# Shaping a helical minibinder against an HxlR-type protein

The target was an HTH hxlR-type domain-containing protein: MSEDRHVLPECHVARFLAVLEGPWATLIVRELLSGPKRFTELRAGLPGISPKTLSARLKRLEETRLVTRTSYPEVPPRVEYELTPAGARLERVLAAMAEWAERDLPREIPVPA

The starting design was a minibinder of 63 residues in three helices: SLSEKIEKFLISNFLFEYIARHAKESPKAEEIIEKAEKLYDNFPNMTVEEIMKEAKEIAKMAS

Modelled complex:
Amino acid sequence: MSEDRHVLPECHVARFLAVLEGPWATLIVRELLSGPKRFTELRAGLPGISPKTLSARLKRLEETRLVTRTSYPEVPPRVEYELTPAGARLERVLAAMAEWAERDLPREIPVPA
Amino acid sequence: SLSEKIEKFLISNFLFEYIARHAKESPKAEEIIEKAEKLYDNFPNMTVEEIMKEAKEIAKMAS
């Protein structure tokens, strides 16, 4: 029998939720699932997001190591955002969230495809 | 509770997904987004049921 003390599942899930907190955060991750994108491309895929909000969310996602920002030495410099391997693994988590919501959340708010 | 936190997170996620998909062509888009962001800021003071009611009203504005 293991002598390990169990870490409460709530601690790990709360940490997960804190990583993706804030409006738009999961949508930014979804936009990056199709590959690296520039800031303007992310804004185009997220109509209505302000530049200030997008910048803040991207900074948070970088700090939590879900997104990397790469600056290419072009004229003008090209900056791209890309999911890390950990960030890309969120695809399955987001799919599980959608499945749960389809079964258990009121349908008045559409579950994304 | 943890279940409540998950539900609030999911409601927020799907509300903003809906807005991004449906409100961009609306003349009210800025108002709709502002209301949704204010709703999110008030989550600590609201039950899941209250949040869902408000989210439905906001989504209705976008449709």

The site on the target had three parts. Val13, Leu17, Met97, Trp100 and Ala101 formed a nonpolar helical surface. A patch around Pro23, Trp24 and Leu27 was bordered by Glu21, Arg30 and the Pro47–Gly48 loop. A proline-rich tail ran from Leu105 to Ala113.

All structures and binding outcomes here were predicted by computer rather than measured. Each trial applied one or more swaps to the running best, and these were carried forward only if the binder improved on it.

## Helix 1 and its neighbours

In trial 1, p.Glu37Gln in helix 2 left predicted affinity essentially unchanged. The swap removed a negative charge with little change in size. Neither the starting design nor the variant could be placed reliably on the target, so there were no contacts to compare.

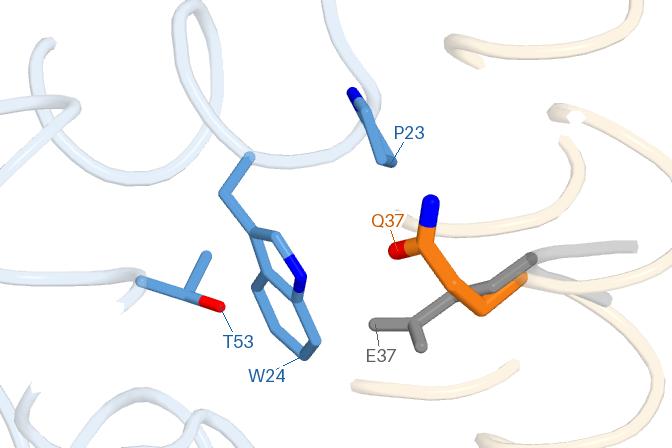
The p.Glu37Gln swap, with the old side chain in gray, the new one in orange, and target Pro23, Trp24 and Thr53 in blue. In every panel, a dashed line is a polar contact in that particular model; the text counts only contacts that most of the models share.

Trial 2 made p.Leu10Glu in helix 1, and predicted affinity fell. A charge may have been unwelcome in place of a nonpolar side chain, but the binder's position remained uncertain.

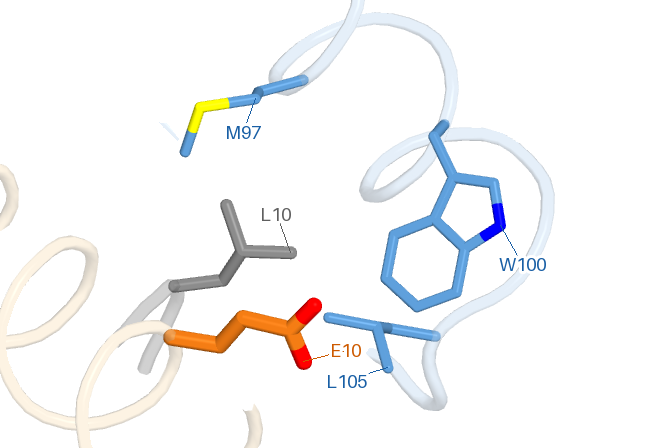
The p.Leu10Glu swap with target Met97, Trp100 and Leu105.

In trial 3, p.Glu17Ile/p.Arg21Val/p.Met52Glu was predicted to diminish binding. Helix 1 lost two charged side chains and helix 3 gained one. Without a dependable model of the complex, the cause stayed open.

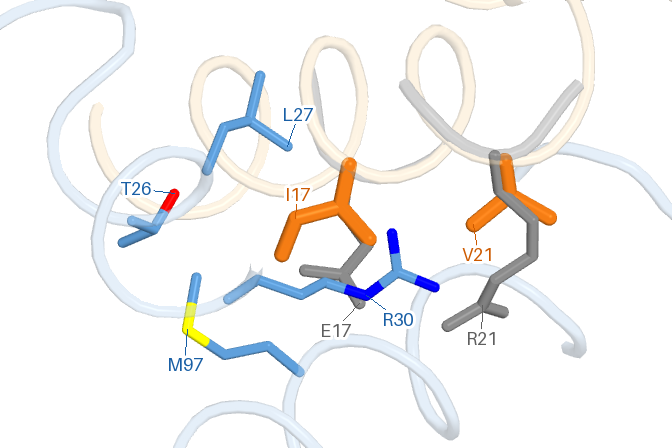
The p.Glu17Ile/p.Arg21Val swaps, with the old binder laid onto the new pose, beside target Thr26, Leu27, Arg30 and Met97.

Trial 4, p.Lys5Ala, made no appreciable difference to predicted affinity. Trimming this charged helix 1 side chain to a methyl group left the docking unresolved.

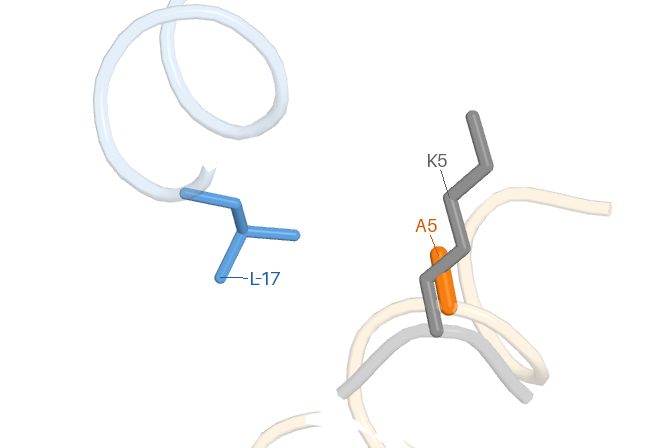
The p.Lys5Ala swap with target Leu17.

With p.Leu2Phe/p.Glu7Val/p.Glu17Arg/p.Tyr40Gln in trial 5, predicted affinity fell. The swaps spanned helices 1 and 2 and reversed the charge at position 17, but no trustworthy interface emerged to explain the loss.

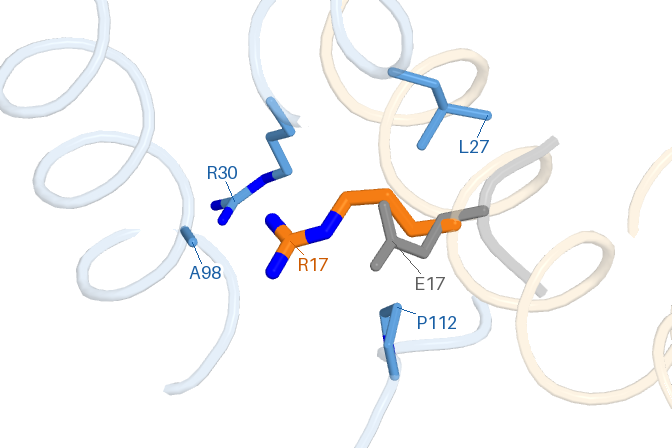
The p.Glu17Arg swap with target Leu27, Arg30, Ala98 and Pro112.

Trial 6 introduced p.Leu2Asn/p.Lys5Trp, which was predicted to diminish binding. A polar amide and a bulky ring near the start of helix 1 gave no settled placement, and the starting design remained the running best.

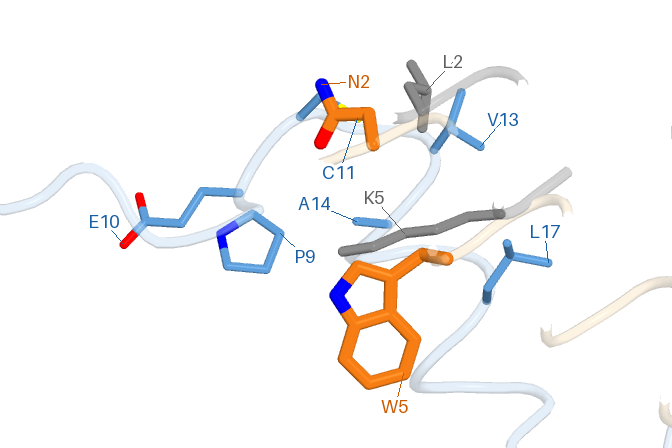
The p.Leu2Asn/p.Lys5Trp swaps with target Glu10, Val13, Ala14 and Leu17.

## The target's tail and Trp24 patch

In trial 7, p.Tyr18Lys in helix 1 was predicted to boost binding. For the first time the binder took a well-defined position, with its Lys18 against target Val111. Lysine can rest its hydrocarbon stem on a nonpolar residue while keeping its charge in water, which may have suited the tail better than a rigid ring. The variant became the running best.

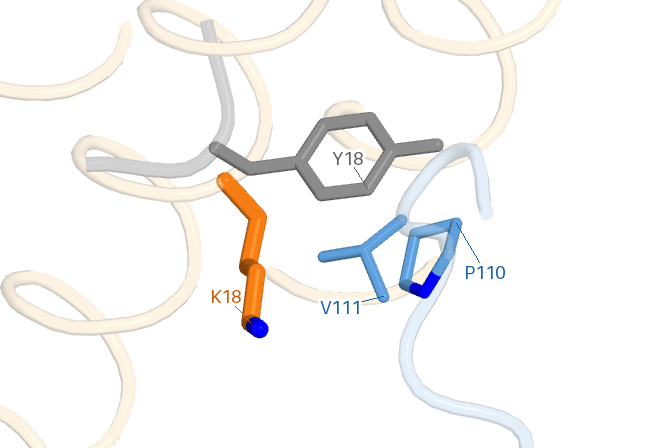
The p.Tyr18Lys swap with target Pro110 and Val111.

Trial 8 combined p.Ala20Val/p.Lys53Asp, and predicted affinity rose sharply. In helix 1, Val20 met target Trp24 as alanine had, plausibly covering more of the ring. Position 53 in helix 3 had no consistent partner before or after. Elsewhere, binder Asp41 reached target Pro23, while binder Ala59 left target Pro112. Both swaps were kept, although their contributions could not be separated.

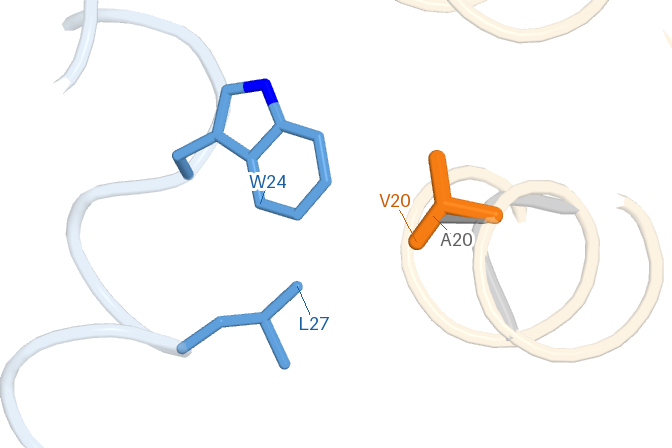
The p.Ala20Val swap with target Trp24 and Leu27.

In trial 9, p.Met52Phe in helix 3 was predicted to diminish binding greatly. Binder Met52 had rested on target Ile109, whereas the variant could no longer be docked with confidence. In this sequence, a rigid ring may have been unable to fit where flexible methionine had.

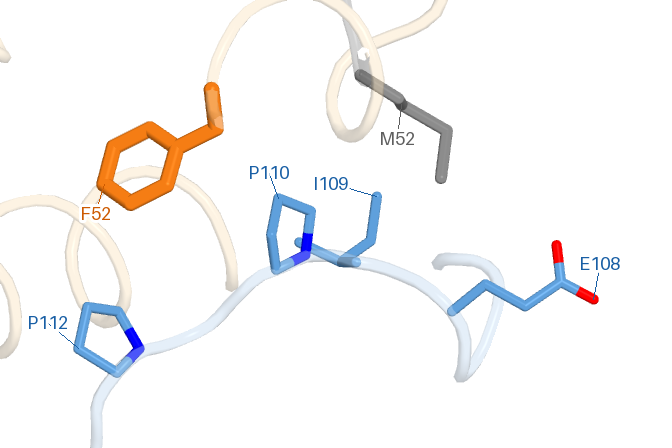
The p.Met52Phe variant laid onto the earlier design's pose, with target Glu108, Ile109, Pro110 and Pro112.

## The target's helical surface and adjoining loops

Trial 10 made p.Phe14Val/p.Val20Leu/p.Ile33Met, and predicted affinity fell. In helix 1, Phe14 had spanned target Ala101, Leu105 and Ile109, but valine reached only target Met97 and Ala101. Binder residue 20 moved from target Trp24 to Leu27, Leu46 and Pro47, and residue 33 in helix 2 moved from target Gly48 to Trp24 and Pro47. Binder Glu37 and Asp41 also lost target Pro23. Removing an aromatic bridge to the tail was thus one plausible cause among several.

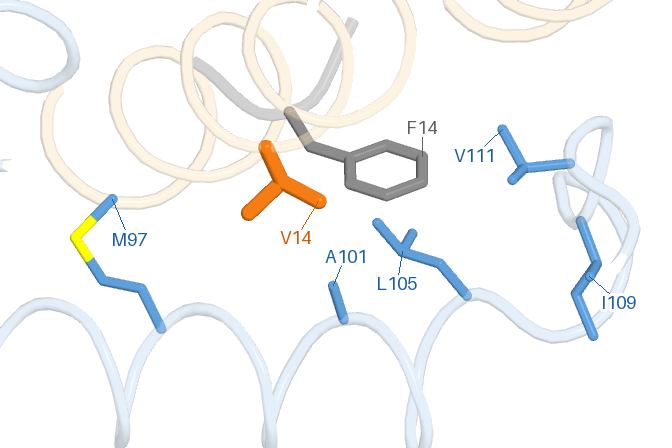
The p.Phe14Val swap with target Met97, Ala101, Leu105, Ile109 and Val111.

With p.Leu10Ile/p.Leu15Ile/p.Ala29Arg/p.Pro44Lys in trial 11, predicted affinity rose. Binder Ile10 kept leucine's partners, target Met97 and Trp100. Binder Ile15 only grazed target Ile109, where leucine had lain against both Ile109 and Pro110. Two previously unengaged positions now reached across: Arg29 in helix 2 brushed target Pro47 and Gly48, and Lys44 in a binder loop formed a salt bridge with target Glu21. That charge pair was an attractive explanation, though it was never isolated. All four swaps were carried forward.

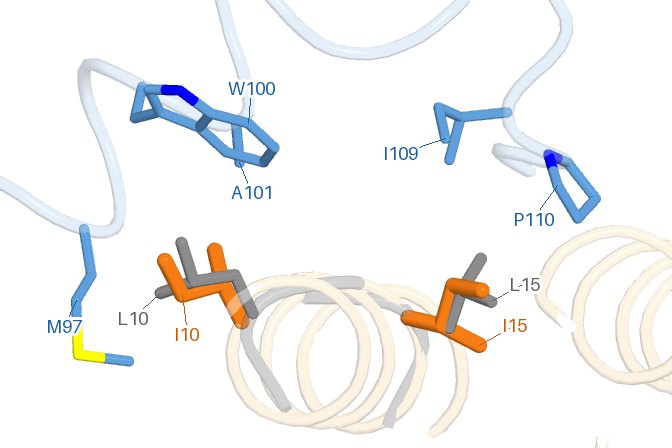
The p.Leu10Ile/p.Leu15Ile swaps with target Met97, Trp100, Ala101, Ile109 and Pro110.

Trial 12, p.Lys5Glu/p.Ile15Leu/p.Phe16His/p.Met52Phe, was predicted to diminish binding. In helix 1, Phe16 had covered target Pro23, Trp24 and Leu27. The smaller, more polar histidine lost Leu27, and binder Leu15 found no stable partner. These losses may have outweighed the firmer contacts of binder Glu5 with target Leu17 and of binder Phe52 with target Leu105 and Pro106.

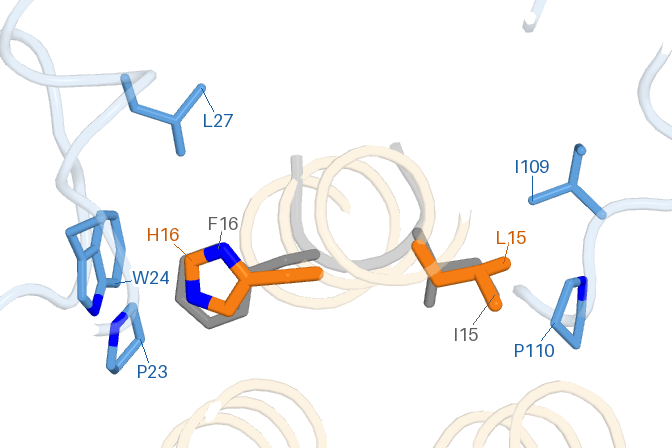
The p.Ile15Leu/p.Phe16His swaps with target Pro23, Trp24, Leu27, Ile109 and Pro110.

After p.Leu2Met in trial 13, predicted affinity rose, giving a new running best. At the start of helix 1, leucine had touched target Glu10 and Val13, while methionine touched only Val13. An unbranched chain may have settled more easily there, but the contacts did not explain the gain.

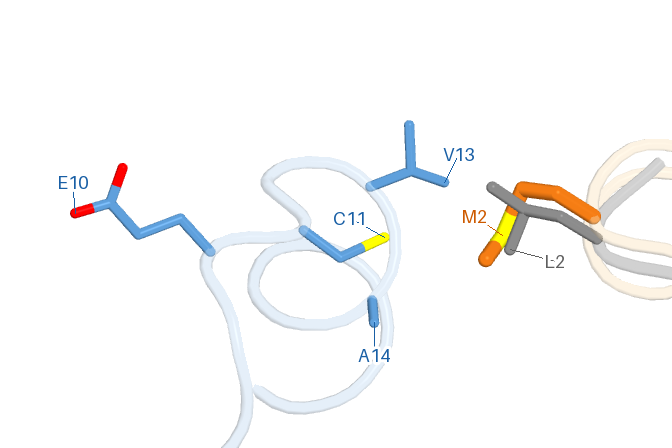
The p.Leu2Met swap with target Glu10, Cys11, Val13 and Ala14.

Trial 14 made p.Phe16Leu, and predicted affinity fell steeply. Leucine retained target Pro23 and Leu27 but lost Trp24. Other contacts shifted too, with binder Glu7 leaving target Trp100 and binder Phe14 leaving target Leu105. Together with the histidine variant, this single swap suggested that position 16 needed a nonpolar ring broad enough to cover all three of its partners.

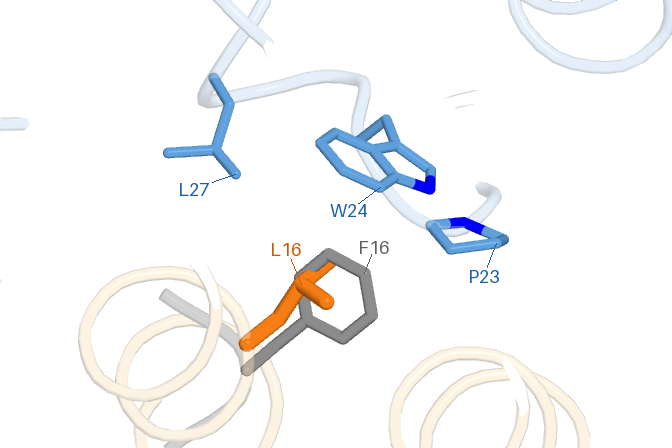
The p.Phe16Leu swap with target Pro23, Trp24 and Leu27.

## Helix 3 and the target's tail

In trial 15, p.Phe14Trp/p.Met52Phe/p.Lys56Glu/p.Ala59Met was predicted to boost binding, and all four swaps were kept. Binder Trp14 held target Ala101, Leu105 and Ile109 as before, with a larger ring. Binder residue 52 shifted from target Ile109 and Pro110 to Pro106, Arg107 and Ile109. Binder Met59 lay along target Ile109, Val111 and Pro112, where alanine had only skimmed Pro110. Binder Glu56 retained lysine's contact with target Pro110 and formed a salt bridge to target Arg107, which also paired with binder Glu49.

Phenylalanine at position 52 had been very costly on its own. The accompanying swaps may have repositioned the tail to accommodate it, or simply outweighed its cost.

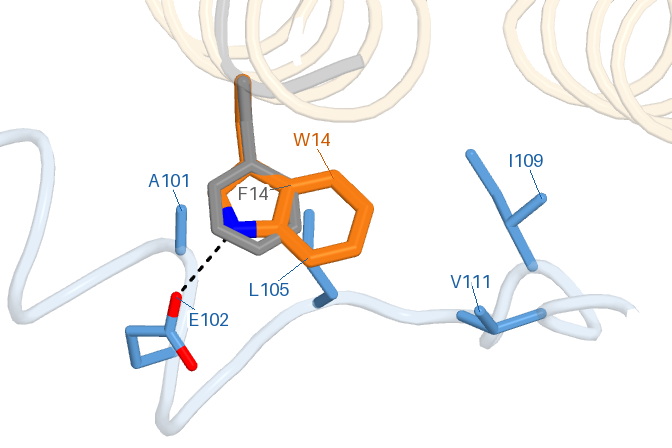
The p.Phe14Trp swap with target Ala101, Glu102, Leu105, Ile109 and Val111.

With p.Glu7Asp/p.Glu37Ile/p.Phe52Met in trial 16, predicted affinity fell. Binder residue 7 still met target Trp100. Binder Met52 kept target Arg107 and Ile109, traded Pro106 for Leu105, and added a backbone hydrogen bond to Arg107. Binder Ile37 kept target Pro23 but lost both packing and a hydrogen bond with Trp24. An isoleucine side chain cannot accept such a bond, which made this a plausible, though unisolated, cause.

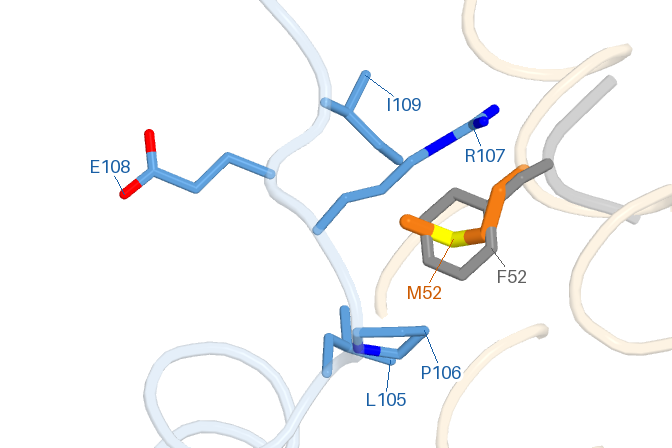
The p.Phe52Met swap with target Leu105 through Ile109.

## Around target Pro47 and Arg30

Trial 17 introduced p.Lys24Ala/p.Ile33Val/p.Ala62Val, and predicted affinity rose. In helix 1, Ala24 kept lysine's contact with target Pro47. Binder Val33 met target Trp24 as well as Gly48, isoleucine's partner, while position 62 in helix 3 stayed unengaged. Smaller side chains may have fitted more snugly beside the target loop. The three swaps entered the running best together.

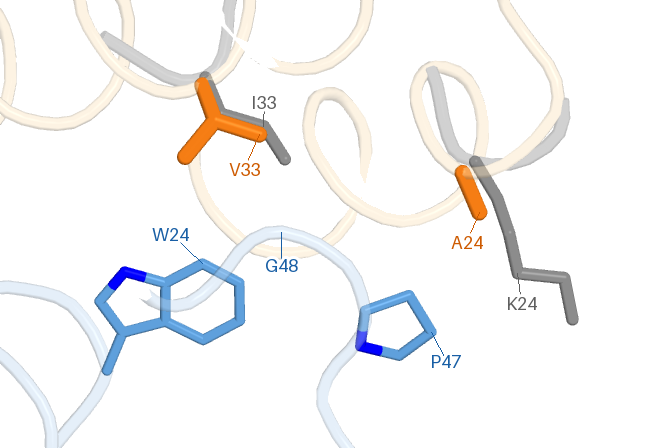
The p.Lys24Ala/p.Ile33Val swaps with target Trp24, Pro47 and Gly48.

In trial 18, p.Ile6Gln/p.Glu17Tyr/p.Asp53Arg/p.Ser63Ile was predicted to diminish binding. Binder Tyr17 kept target Leu27 but gave up glutamate's salt bridge to target Arg30. Binder Asp53 had by now paired with target Arg107, and arginine in its place made no lasting contact. Binder residue 6 stayed on target Val13, while the binder's last residue extended its reach from target Pro112 to include Pro110 and Val111. The lost charge pairs probably mattered more than the added packing.

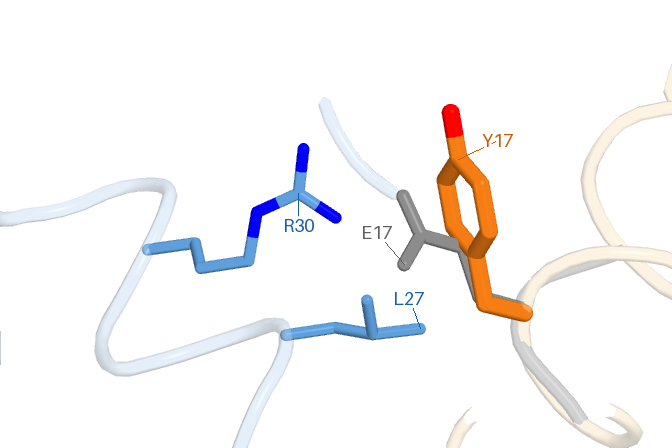
The p.Glu17Tyr swap with target Leu27 and Arg30.

Trial 19 made p.Arg29Ala in helix 2, and predicted affinity fell. Arginine had lain against target Pro47 and Gly48, and alanine held neither. This lone reversal supported a contribution from binder Arg29, apparently through its reach, since it had formed no salt bridge with the target.

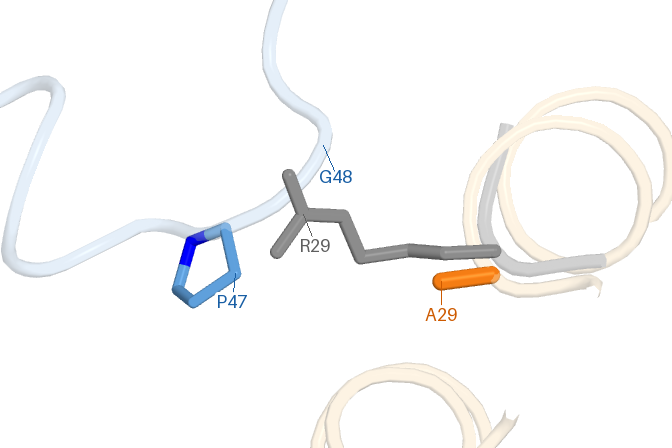
The p.Arg29Ala swap with target Pro47 and Gly48.

## The whole interface

The best design overall came from trial 17, with a confidently modelled interface and predicted affinity far above that of the start: SMSEKIEKFIISNWIFEKIVRHAAESPKREEIVEKAEKLYDNFKNMTVEEIFDEAEEIMKMVS

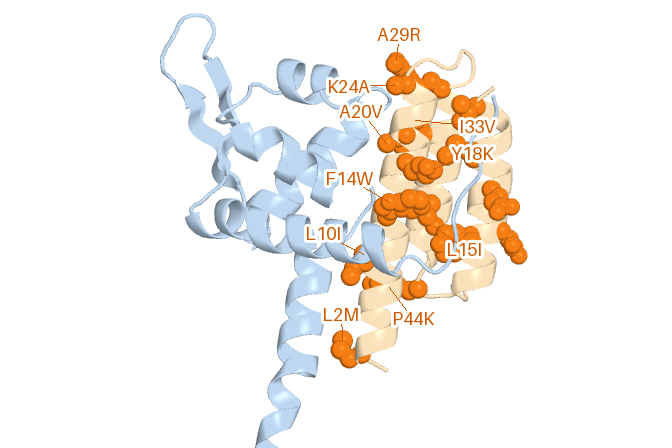
The final complex, with the target in pale blue, the binder in pale orange, and side chains that differ from the start as orange spheres.

The predictions favored a largely nonpolar face on binder helix 1. Its Met2, Ile6, Phe9 and Ile10 covered the target's helical surface, while a large aromatic residue at position 14 linked that surface to the tail. Single swaps supported methionine over leucine at position 2, lysine over tyrosine at 18 and, most strongly, phenylalanine over leucine at 16, against target Pro23, Trp24 and Leu27.

Beside target Trp24 and Pro47, the favored designs carried compact side chains at binder positions 20, 24 and 33, and a long arginine at 29. Binder Phe52 and Met59 lined the target's tail. Polar partners completed the interface: binder Glu17 for target Arg30, binder Glu37 for target Trp24, binder Lys44 for target Glu21, and binder Glu49, Asp53 and Glu56 for target Arg107. Most of these preferences rested on modelled contacts and combined swaps, so they were less certain.

The predictions argued against shrinking binder positions 14, 16 or 29, placing a negative charge at 10, removing the acids that faced the target's arginines, or putting a ring at 52 without regard to its neighbours.